# Designing an antibody Fv against a Bacteroidales phage head closure protein

A proline flanked by a tyrosine and a glutamate marks this site on a phage head closure protein from Bacteroidales. Its ring offers a small nonpolar surface in a charged loop.

Target sequence (possibly a single domain): MRAGQLNEHIVFQELITTISETGAQRREYQDVLSIKAKRKKITTAIGDGEEAKEAFIGNTVIFQCRKYPEINEDMRIRWQGRTYGITLLDYQREDNTYIITCSKINK

Starting Fv: VH: QVQLVQSGAEVKKPGASVKVSCKASGYTFTRSVMHWVRQAPGQGLEWMGETFAKTGTTTYNEKFKGKATMTRDTSTSTAYMELSSLRSEDTAVYYCTITGLFKTQFKYWGQGTLVTVSS VL: DIVMTQTPLSLSVTPGQPASISCRSSQSLLNEFDENELEWYLQKPGQSPKLLIYKVSERESGVPDRFSGSGSGTDFTLKISRVEAEDVGVYYCFQDVYGTKTFGQGTKLEIK

Predicted starting complex, target first:
Amino acid sequence: MRAGQLNEHIVFQELITTISETGAQRREYQDVLSIKAKRKKITTAIGDGEEAKEAFIGNTVIFQCRKYPEINEDMRIRWQGRTYGITLLDYQREDNTYIITCSKINK
Amino acid sequence: QVQLVQSGAEVKKPGASVKVSCKASGYTFTRSVMHWVRQAPGQGLEWMGETFAKTGTTTYNEKFKGKATMTRDTSTSTAYMELSSLRSEDTAVYYCTITGLFKTQFKYWGQGTLVTVSS
Amino acid sequence: DIVMTQTPLSLSVTPGQPASISCRSSQSLLNEFDENELEWYLQKPGQSPKLLIYKVSERESGVPDRFSGSGSGTDFTLKISRVEAEDVGVYYCFQDVYGTKTFGQGTKLEIK
């Protein structure tokens, strides 16, 4: 079990439609942006006035990265050989970063 | 291979508007962020704003809000920057440049478009 | 907005001699990820700007090794170990750490 923030390298992907020489359409995710990020701990509040517990919840991962205009909720994140869908993209105006809540896309 | 080709020089009177184009080729346009940079005669470079080509989402430098309108057409792989209510101090060269494509730096630039505002 | 201040604004150099350009930012360019995000661009006469250095000290592909960058926090330097005639133009430092992207005023390099 680990607590705190971990420095990571993440790759954003977007769905690209391409047309083959024969005119067939292909839709596949392609890498579009590779950046540094911090992995955030997940804190939950439980019960009346109880302190929030630090936890990693299942297939959920939270990243913080610098804002880039390419980043949007339709993208996926590739990290440590796995692919994640973006469920929340939360802009932090004070430091110009995104807090990104992601869910692992199961096999 | 990556190429950004801008529209030609423009001469305008005060109060008019102008629309500068930047046609991209050699890469997948929707994977890039288009930026516009101004250079007044004898002056330095100023970042004006950026547009994500896929969505059209635009962020302006506060200095140019209300003056500049940045758009794009994904079917022609072309970005546009329109300047309204032109004044003599809007005389400058306007460059397009891109980020994205695994790059966060301005590696590829258009040739620049001179806009001259004179009475 | 971050102010990027270059010194000198102009310099004249004998070919083969070194040149040094300073860039100072009004705020630290060290981001929350412990990266100094400073770039240097060269605009040769009649040309569009061209990337020379990124992340303070990384040379872009095709940039000669006589160009080097250094510094951290608020103070940065571009050095040319031996100036050549093709190095004439205006040099700009550039930051992209905060929301508004900012160039320095430029430093014009000329040959004596």

All structures and outcomes here are a model's predictions rather than laboratory measurements. Binder residues carry H: or L: for the heavy or light chain, target residues have no prefix, and numbering is sequential along each chain.

At the start, H:Val33 and H:Phe52 rest on that proline, Pro69. H:Phe102 lies against Asp31 through Ser34, while L:Phe33 covers Ala37, Lys38 and Gln64 through Arg66. Each candidate is made from the running best and compared with it.

## 1. H:Phe52 and H:Lys54

Replacing H:phenylalanine 52 with tryptophan and H:lysine 54 with arginine, both in CDR-H2, gives a poorer predicted binder. The phenylalanine lies on Pro69 and Glu70 and the lysine forms a salt bridge with Glu14, but the candidate cannot be placed reliably. Ring type and charge are broadly conserved, so added bulk at either position may be responsible.

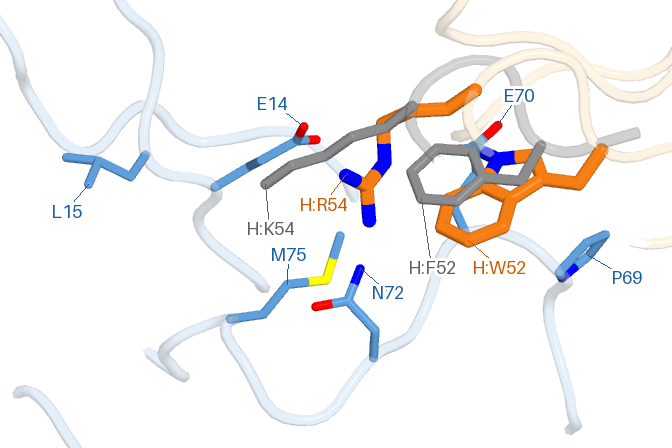
H:Phe52 to tryptophan and H:Lys54 to arginine near Glu14, Pro69 and Glu70, with old side chains gray, new ones orange and target residues blue. Each close-up shows one of several predicted models, with close polar atoms joined by dashes; the discussion ignores those that don't recur across predictions.

## 2. H:Thr55 and L:Gly99

With H:threonine 55 to leucine in CDR-H2 and L:glycine 99 to serine in CDR-L3, the modelled interface improves. Leucine reaches Asn72 where threonine has no consistent partner, and serine settles against Asn96, which glycine only grazes. The pose also moves: H:Thr59 gains a hydrogen bond to Lys67 and L:Glu32 a salt bridge with Lys38, while contacts with Asp31 and Tyr68 are lost. Neither replacement can be credited alone, and both enter the running best.

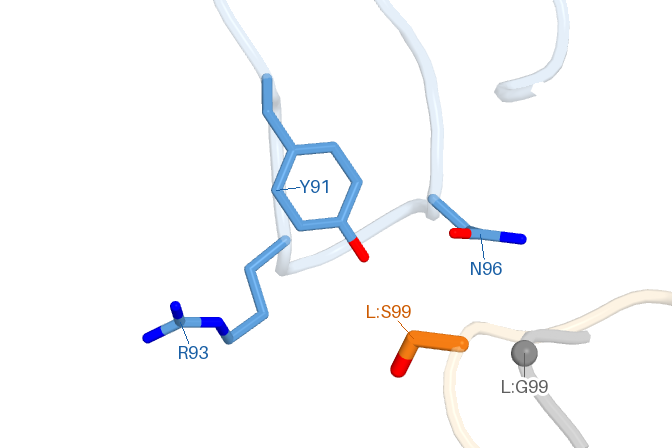
L:Gly99 to serine, with Tyr91, Arg93 and Asn96.

## 3. H:Phe102

H:phenylalanine 102 to tyrosine, in CDR-H3, is predicted to be highly damaging. The original ring sits on Val32 and Leu33, and the candidate has no dependable pose. A hydroxyl is probably costly to bury against this nonpolar patch.

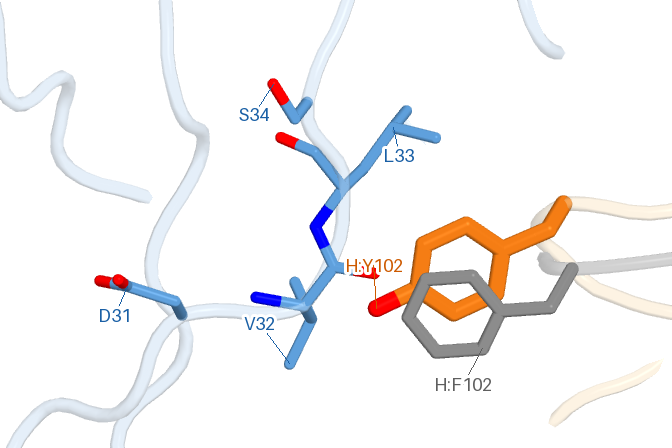
H:Phe102 to tyrosine, overlaid on the earlier pose beside Val32 and Leu33.

## 4. H:Leu55 and H:Gly100

The pair H:leucine 55 to isoleucine and H:glycine 100 to histidine comes out far behind in the prediction. Beforehand, the CDR-H2 leucine meets Asn72 and the CDR-H3 glycine brushes Glu70; afterwards, the binding mode is uncertain. Either the branch near isoleucine's backbone or the polar histidine ring could be a poor fit.

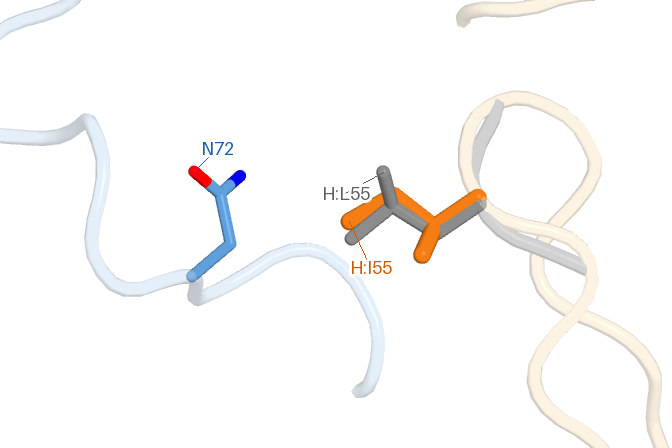
H:Leu55 to isoleucine, overlaid on the earlier pose beside Asn72.

## 5. L:Tyr98

Changing L:tyrosine 98 to arginine in CDR-L3 yields a much poorer predicted binder. Tyrosine only skims Asn96, yet the model cannot settle on a complex with arginine. So light a contact does not explain the loss; the ring may support its own loop.

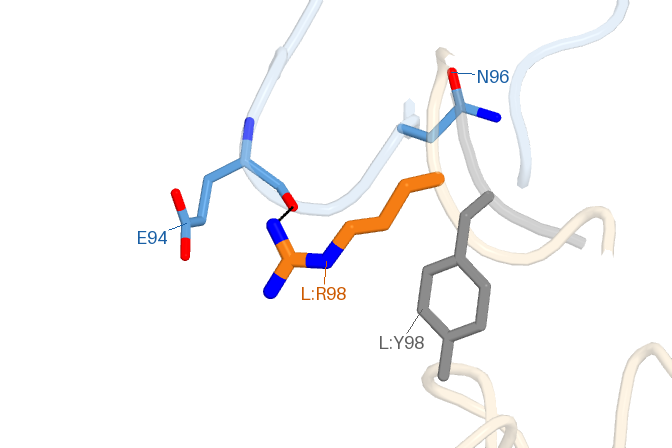
L:Tyr98 to arginine, with Glu94 and Asn96.

## 6. H:Val33

After H:valine 33 to leucine in CDR-H1, the modelled interface deteriorates sharply. Valine fits against Pro69 and Glu70, whereas the leucine candidate lacks a reliable pose. The longer side chain may be hard to accommodate in this version of the Fv.

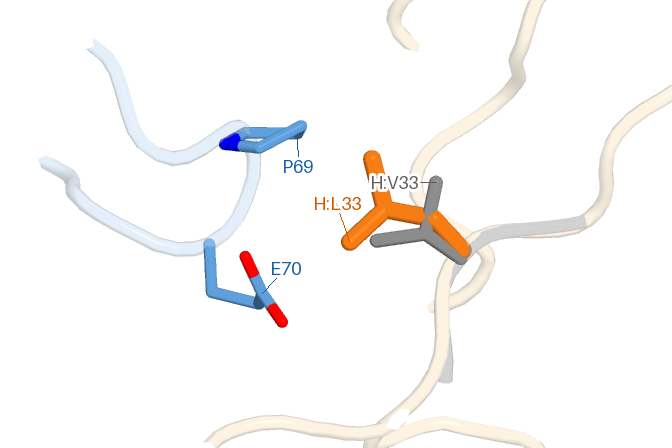
H:Val33 to leucine, overlaid on the earlier pose beside Pro69 and Glu70.

## 7. L:Val97

L:valine 97 to leucine, in CDR-L3, falls far behind in the prediction. Valine makes only glancing contact with Arg66 and Asn96, and with leucine the placement becomes uncertain. The contacts offer little explanation, though valine's compact shape might help set the loop.

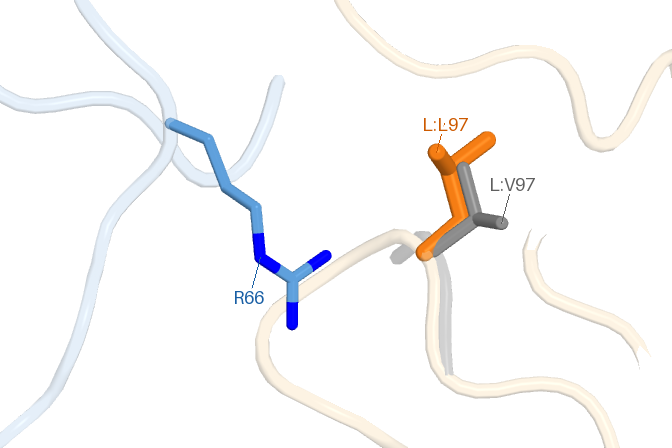
L:Val97 to leucine, overlaid on the earlier pose beside Arg66.

## 8. H:Gly100

H:glycine 100 to leucine is predicted to be strongly advantageous. Both residues merely brush Glu70, so direct contact does not account for the gain. Leucine may instead restrain CDR-H3 or fill space within the Fv, since glycine allows much more backbone freedom. This candidate becomes the running best.

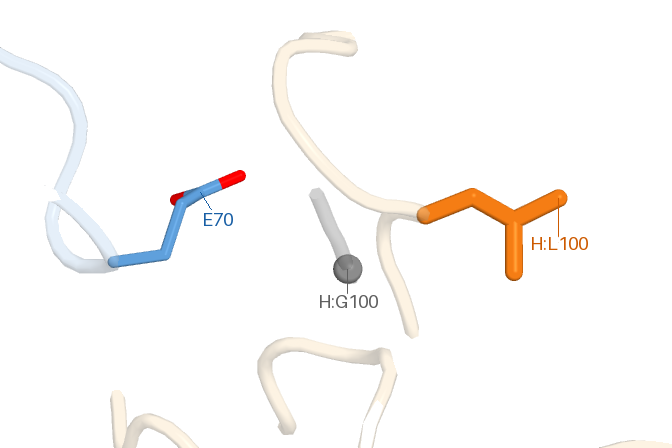
H:Gly100 to leucine, with Glu70.

## 9. H:Phe52

Replacing H:phenylalanine 52 with histidine makes a much poorer predicted binder. Phenylalanine rests on Glu70 in the running best, while histidine meets both Pro69 and Glu70. Elsewhere, H:Glu62 gains contact with Arg93 and L:Ser99 with Asn96. These additions do not explain the decline; a smaller, more polar ring may simply suit the spot less well.

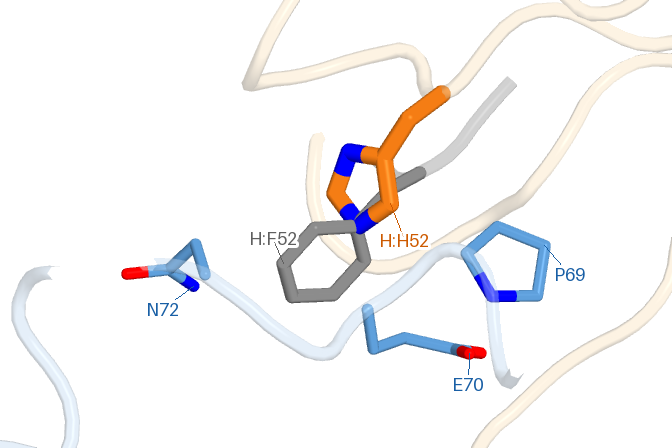
H:Phe52 to histidine, with Pro69, Glu70 and Asn72.

## 10. H:Leu100

With H:leucine 100 to valine, the modelled interface deteriorates. Each side chain just grazes Glu70, but the neighboring H:Leu101 loses its packing against that glutamate. This suggests that position 100 acts by positioning CDR-H3, and that the shorter valine does so less well.

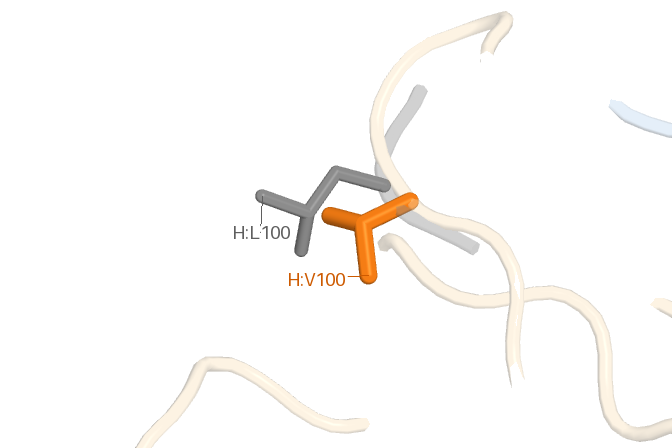
H:Leu100 to valine, with no target residue near enough to be drawn.

## 11. H:Phe52

H:phenylalanine 52 to isoleucine is predicted to be severely damaging. The ring's contact with Glu70 gives way to an unresolved binding mode. Isoleucine is also hydrophobic, so the flat shape of phenylalanine appears to matter as well.

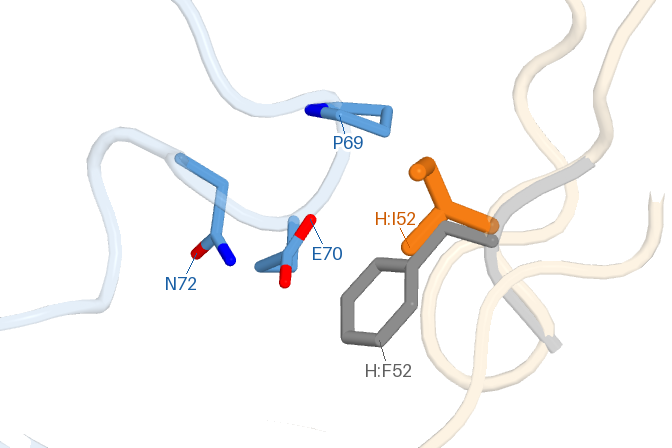
H:Phe52 to isoleucine, overlaid on the earlier pose beside Pro69, Glu70 and Asn72.

## 12. H:Phe52

The candidate with H:phenylalanine 52 to lysine comes out far behind in the prediction. Lysine could in principle pair with Glu70, on which the ring rests, but no convincing complex emerges. An opposite charge seems unable to substitute for a rigid nonpolar face here.

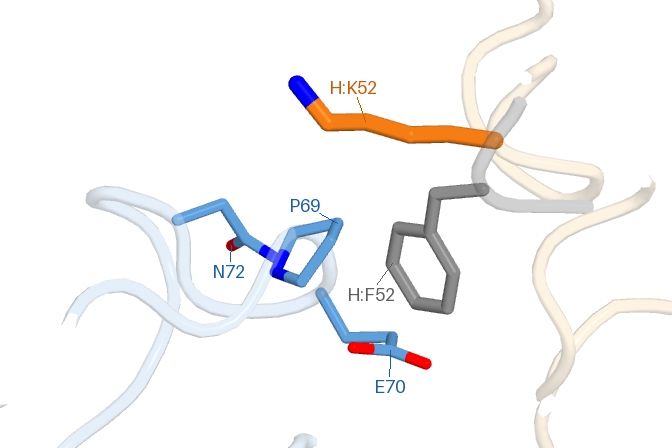
H:Phe52 to lysine, with Pro69, Glu70 and Asn72.

## 13. H:Phe102 and L:Glu35

Combining H:phenylalanine 102 to tyrosine with L:glutamate 35 to tyrosine gives a far poorer predicted binder. In the running best, H:Phe102 nestles among Phe12, Val32, Leu33, Tyr68, Glu70 and Ile71, with its backbone hydrogen-bonded to Glu70. L:Glu35, in CDR-L1, has no lasting partner. The candidate has no trustworthy pose, which echoes candidate 3, although the light-chain replacement may contribute.

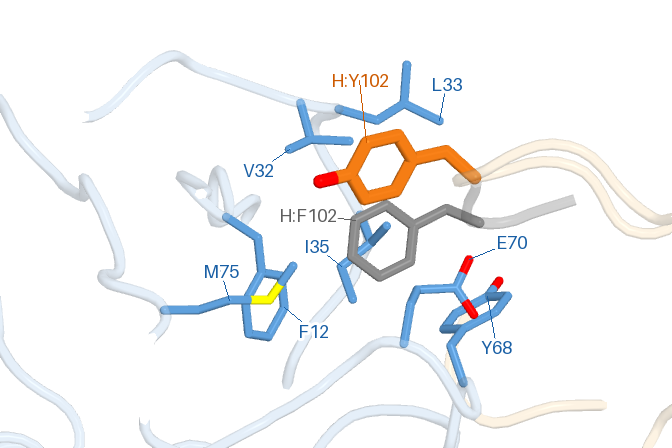
H:Phe102 to tyrosine, overlaid on the earlier pose among Phe12, Val32, Leu33, Tyr68 and Glu70.

## 14. H:Val33

H:valine 33 to leucine, now alongside H:Leu100, is predicted to be tolerated, with essentially no change. Leucine keeps valine's contacts with Pro69 and Glu70. H:Glu62 gains contact with Arg93, but H:Glu50 loses its salt bridge with Lys67 and its packing on Pro69. The contrast with candidate 6 suggests that H:Leu100 makes the interface more forgiving. The running best keeps valine.

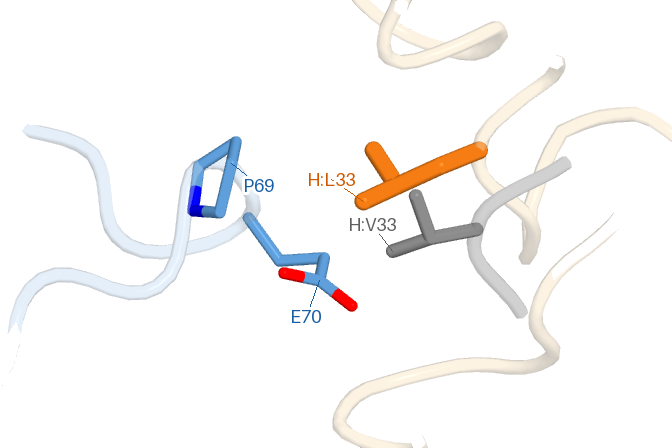
H:Val33 to leucine, with Pro69 and Glu70.

## 15. H:Val33

H:valine 33 to threonine comes out ahead in the prediction. Threonine stays against Pro69 and turns valine's packing on Glu70 into a hydrogen bond. Swapping a methyl for a hydroxyl at similar size plausibly suits this half nonpolar, half charged surface. Arg93 also gains a hydrogen bond from the H:Tyr60 backbone and packing from H:Glu62, while its own backbone bonds to L:Ser99. Threonine joins the running best.

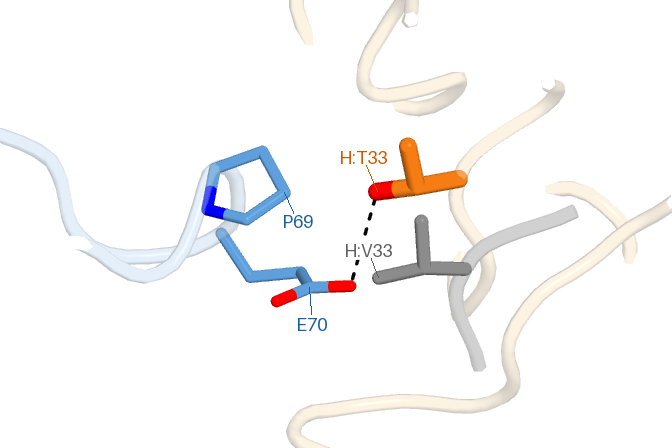
H:Val33 to threonine, with Pro69 and Glu70.

## 16. H:Ser32

When H:serine 32 becomes arginine in CDR-H1, the modelled interface deteriorates greatly. Like serine, arginine only skirts Glu70, and it forms no salt bridge. H:Phe102 gains contact with Phe12, Ile35 and Ile71, but Arg93 loses its hydrogen bond to H:Tyr60 and both its packing and salt bridge with H:Glu62. The bulky side chain may tilt the Fv away from Arg93.

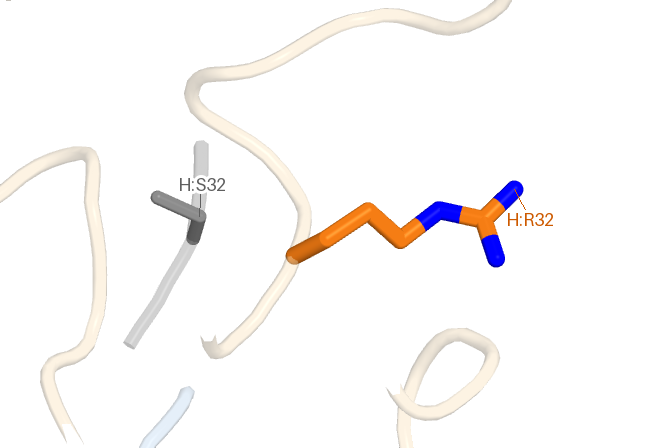
H:Ser32 to arginine, with no target residue near enough to be drawn.

## 17. H:Thr59 and L:Thr100

Together, H:threonine 59 to arginine and L:threonine 100 to arginine are predicted to be very damaging. In CDR-H2, a hydrogen bond to Lys67 gives way to a positive charge close to that lysine. In CDR-L3, a faint contact with Arg93 disappears, and Arg93 again parts from H:Tyr60 and H:Glu62. Repulsion from this basic patch is a likely cause, though the two replacements cannot be separated.

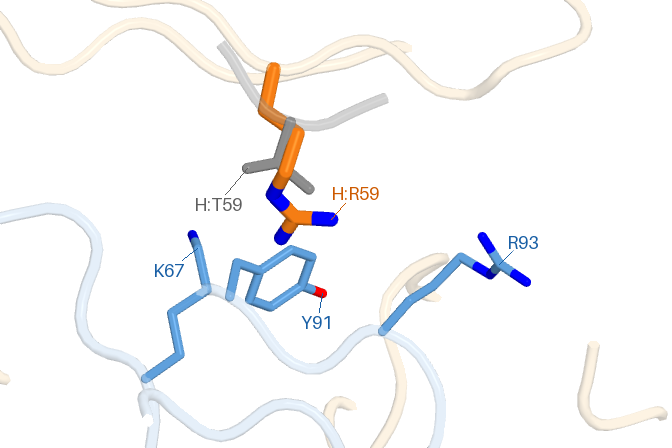
H:Thr59 to arginine, with Lys67, Tyr91 and Arg93.

## The resulting design

Candidate 15 is the best overall, carrying H:Thr33, H:Leu55, H:Leu100 and L:Ser99. It is a much better predicted binder than the starting Fv, and its interface is modelled with confidence.

Final Fv: VH: QVQLVQSGAEVKKPGASVKVSCKASGYTFTRSTMHWVRQAPGQGLEWMGETFAKLGTTTYNEKFKGKATMTRDTSTSTAYMELSSLRSEDTAVYYCTITLLFKTQFKYWGQGTLVTVSS VL: DIVMTQTPLSLSVTPGQPASISCRSSQSLLNEFDENELEWYLQKPGQSPKLLIYKVSERESGVPDRFSGSGSGTDFTLKISRVEAEDVGVYYCFQDVYSTKTFGQGTKLEIK

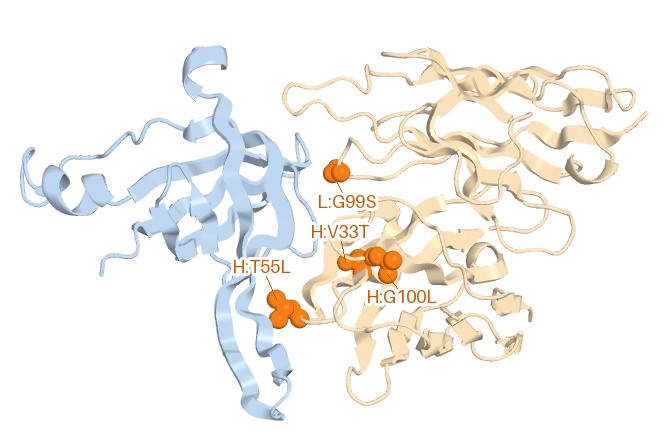
The final complex, with the target pale blue, the binder pale orange and side chains that differ from the start as orange spheres.

## What this target wants from a binder

The predictions favor close coverage of Pro69 and Glu70, using phenylalanine at H:52 and a small hydroxyl-bearing threonine at H:33. They also favor phenylalanine at H:102 against Val32, Leu33 and Tyr68. Leucine is preferred to glycine or valine at H:100, probably to shape CDR-H3. H:Leu55 beside Asn72 and L:Ser99 beside Arg93 and Asn96 are favored as a pair.

Around these positions, the best model matches the target's charges. H:Glu50 pairs with Lys67, H:Glu62 with Arg93, L:Glu32 with Lys38, L:Asp34 with Lys36 and L:Asp96 with Arg66, while H:Arg31 and H:Lys54 meet Glu14. L:Phe33 covers the strands around Ala37 and Gln64. None of these residues is varied alone, so their individual worth is unknown.

The predictions argue against histidine, isoleucine or lysine at H:52, a hydroxyl on the H:102 ring, and added positive charge facing Lys67 and Arg93. They also favor keeping H:Ser32, L:Val97 and L:Tyr98, where the replacements tried are costly even though these side chains make little contact with the target.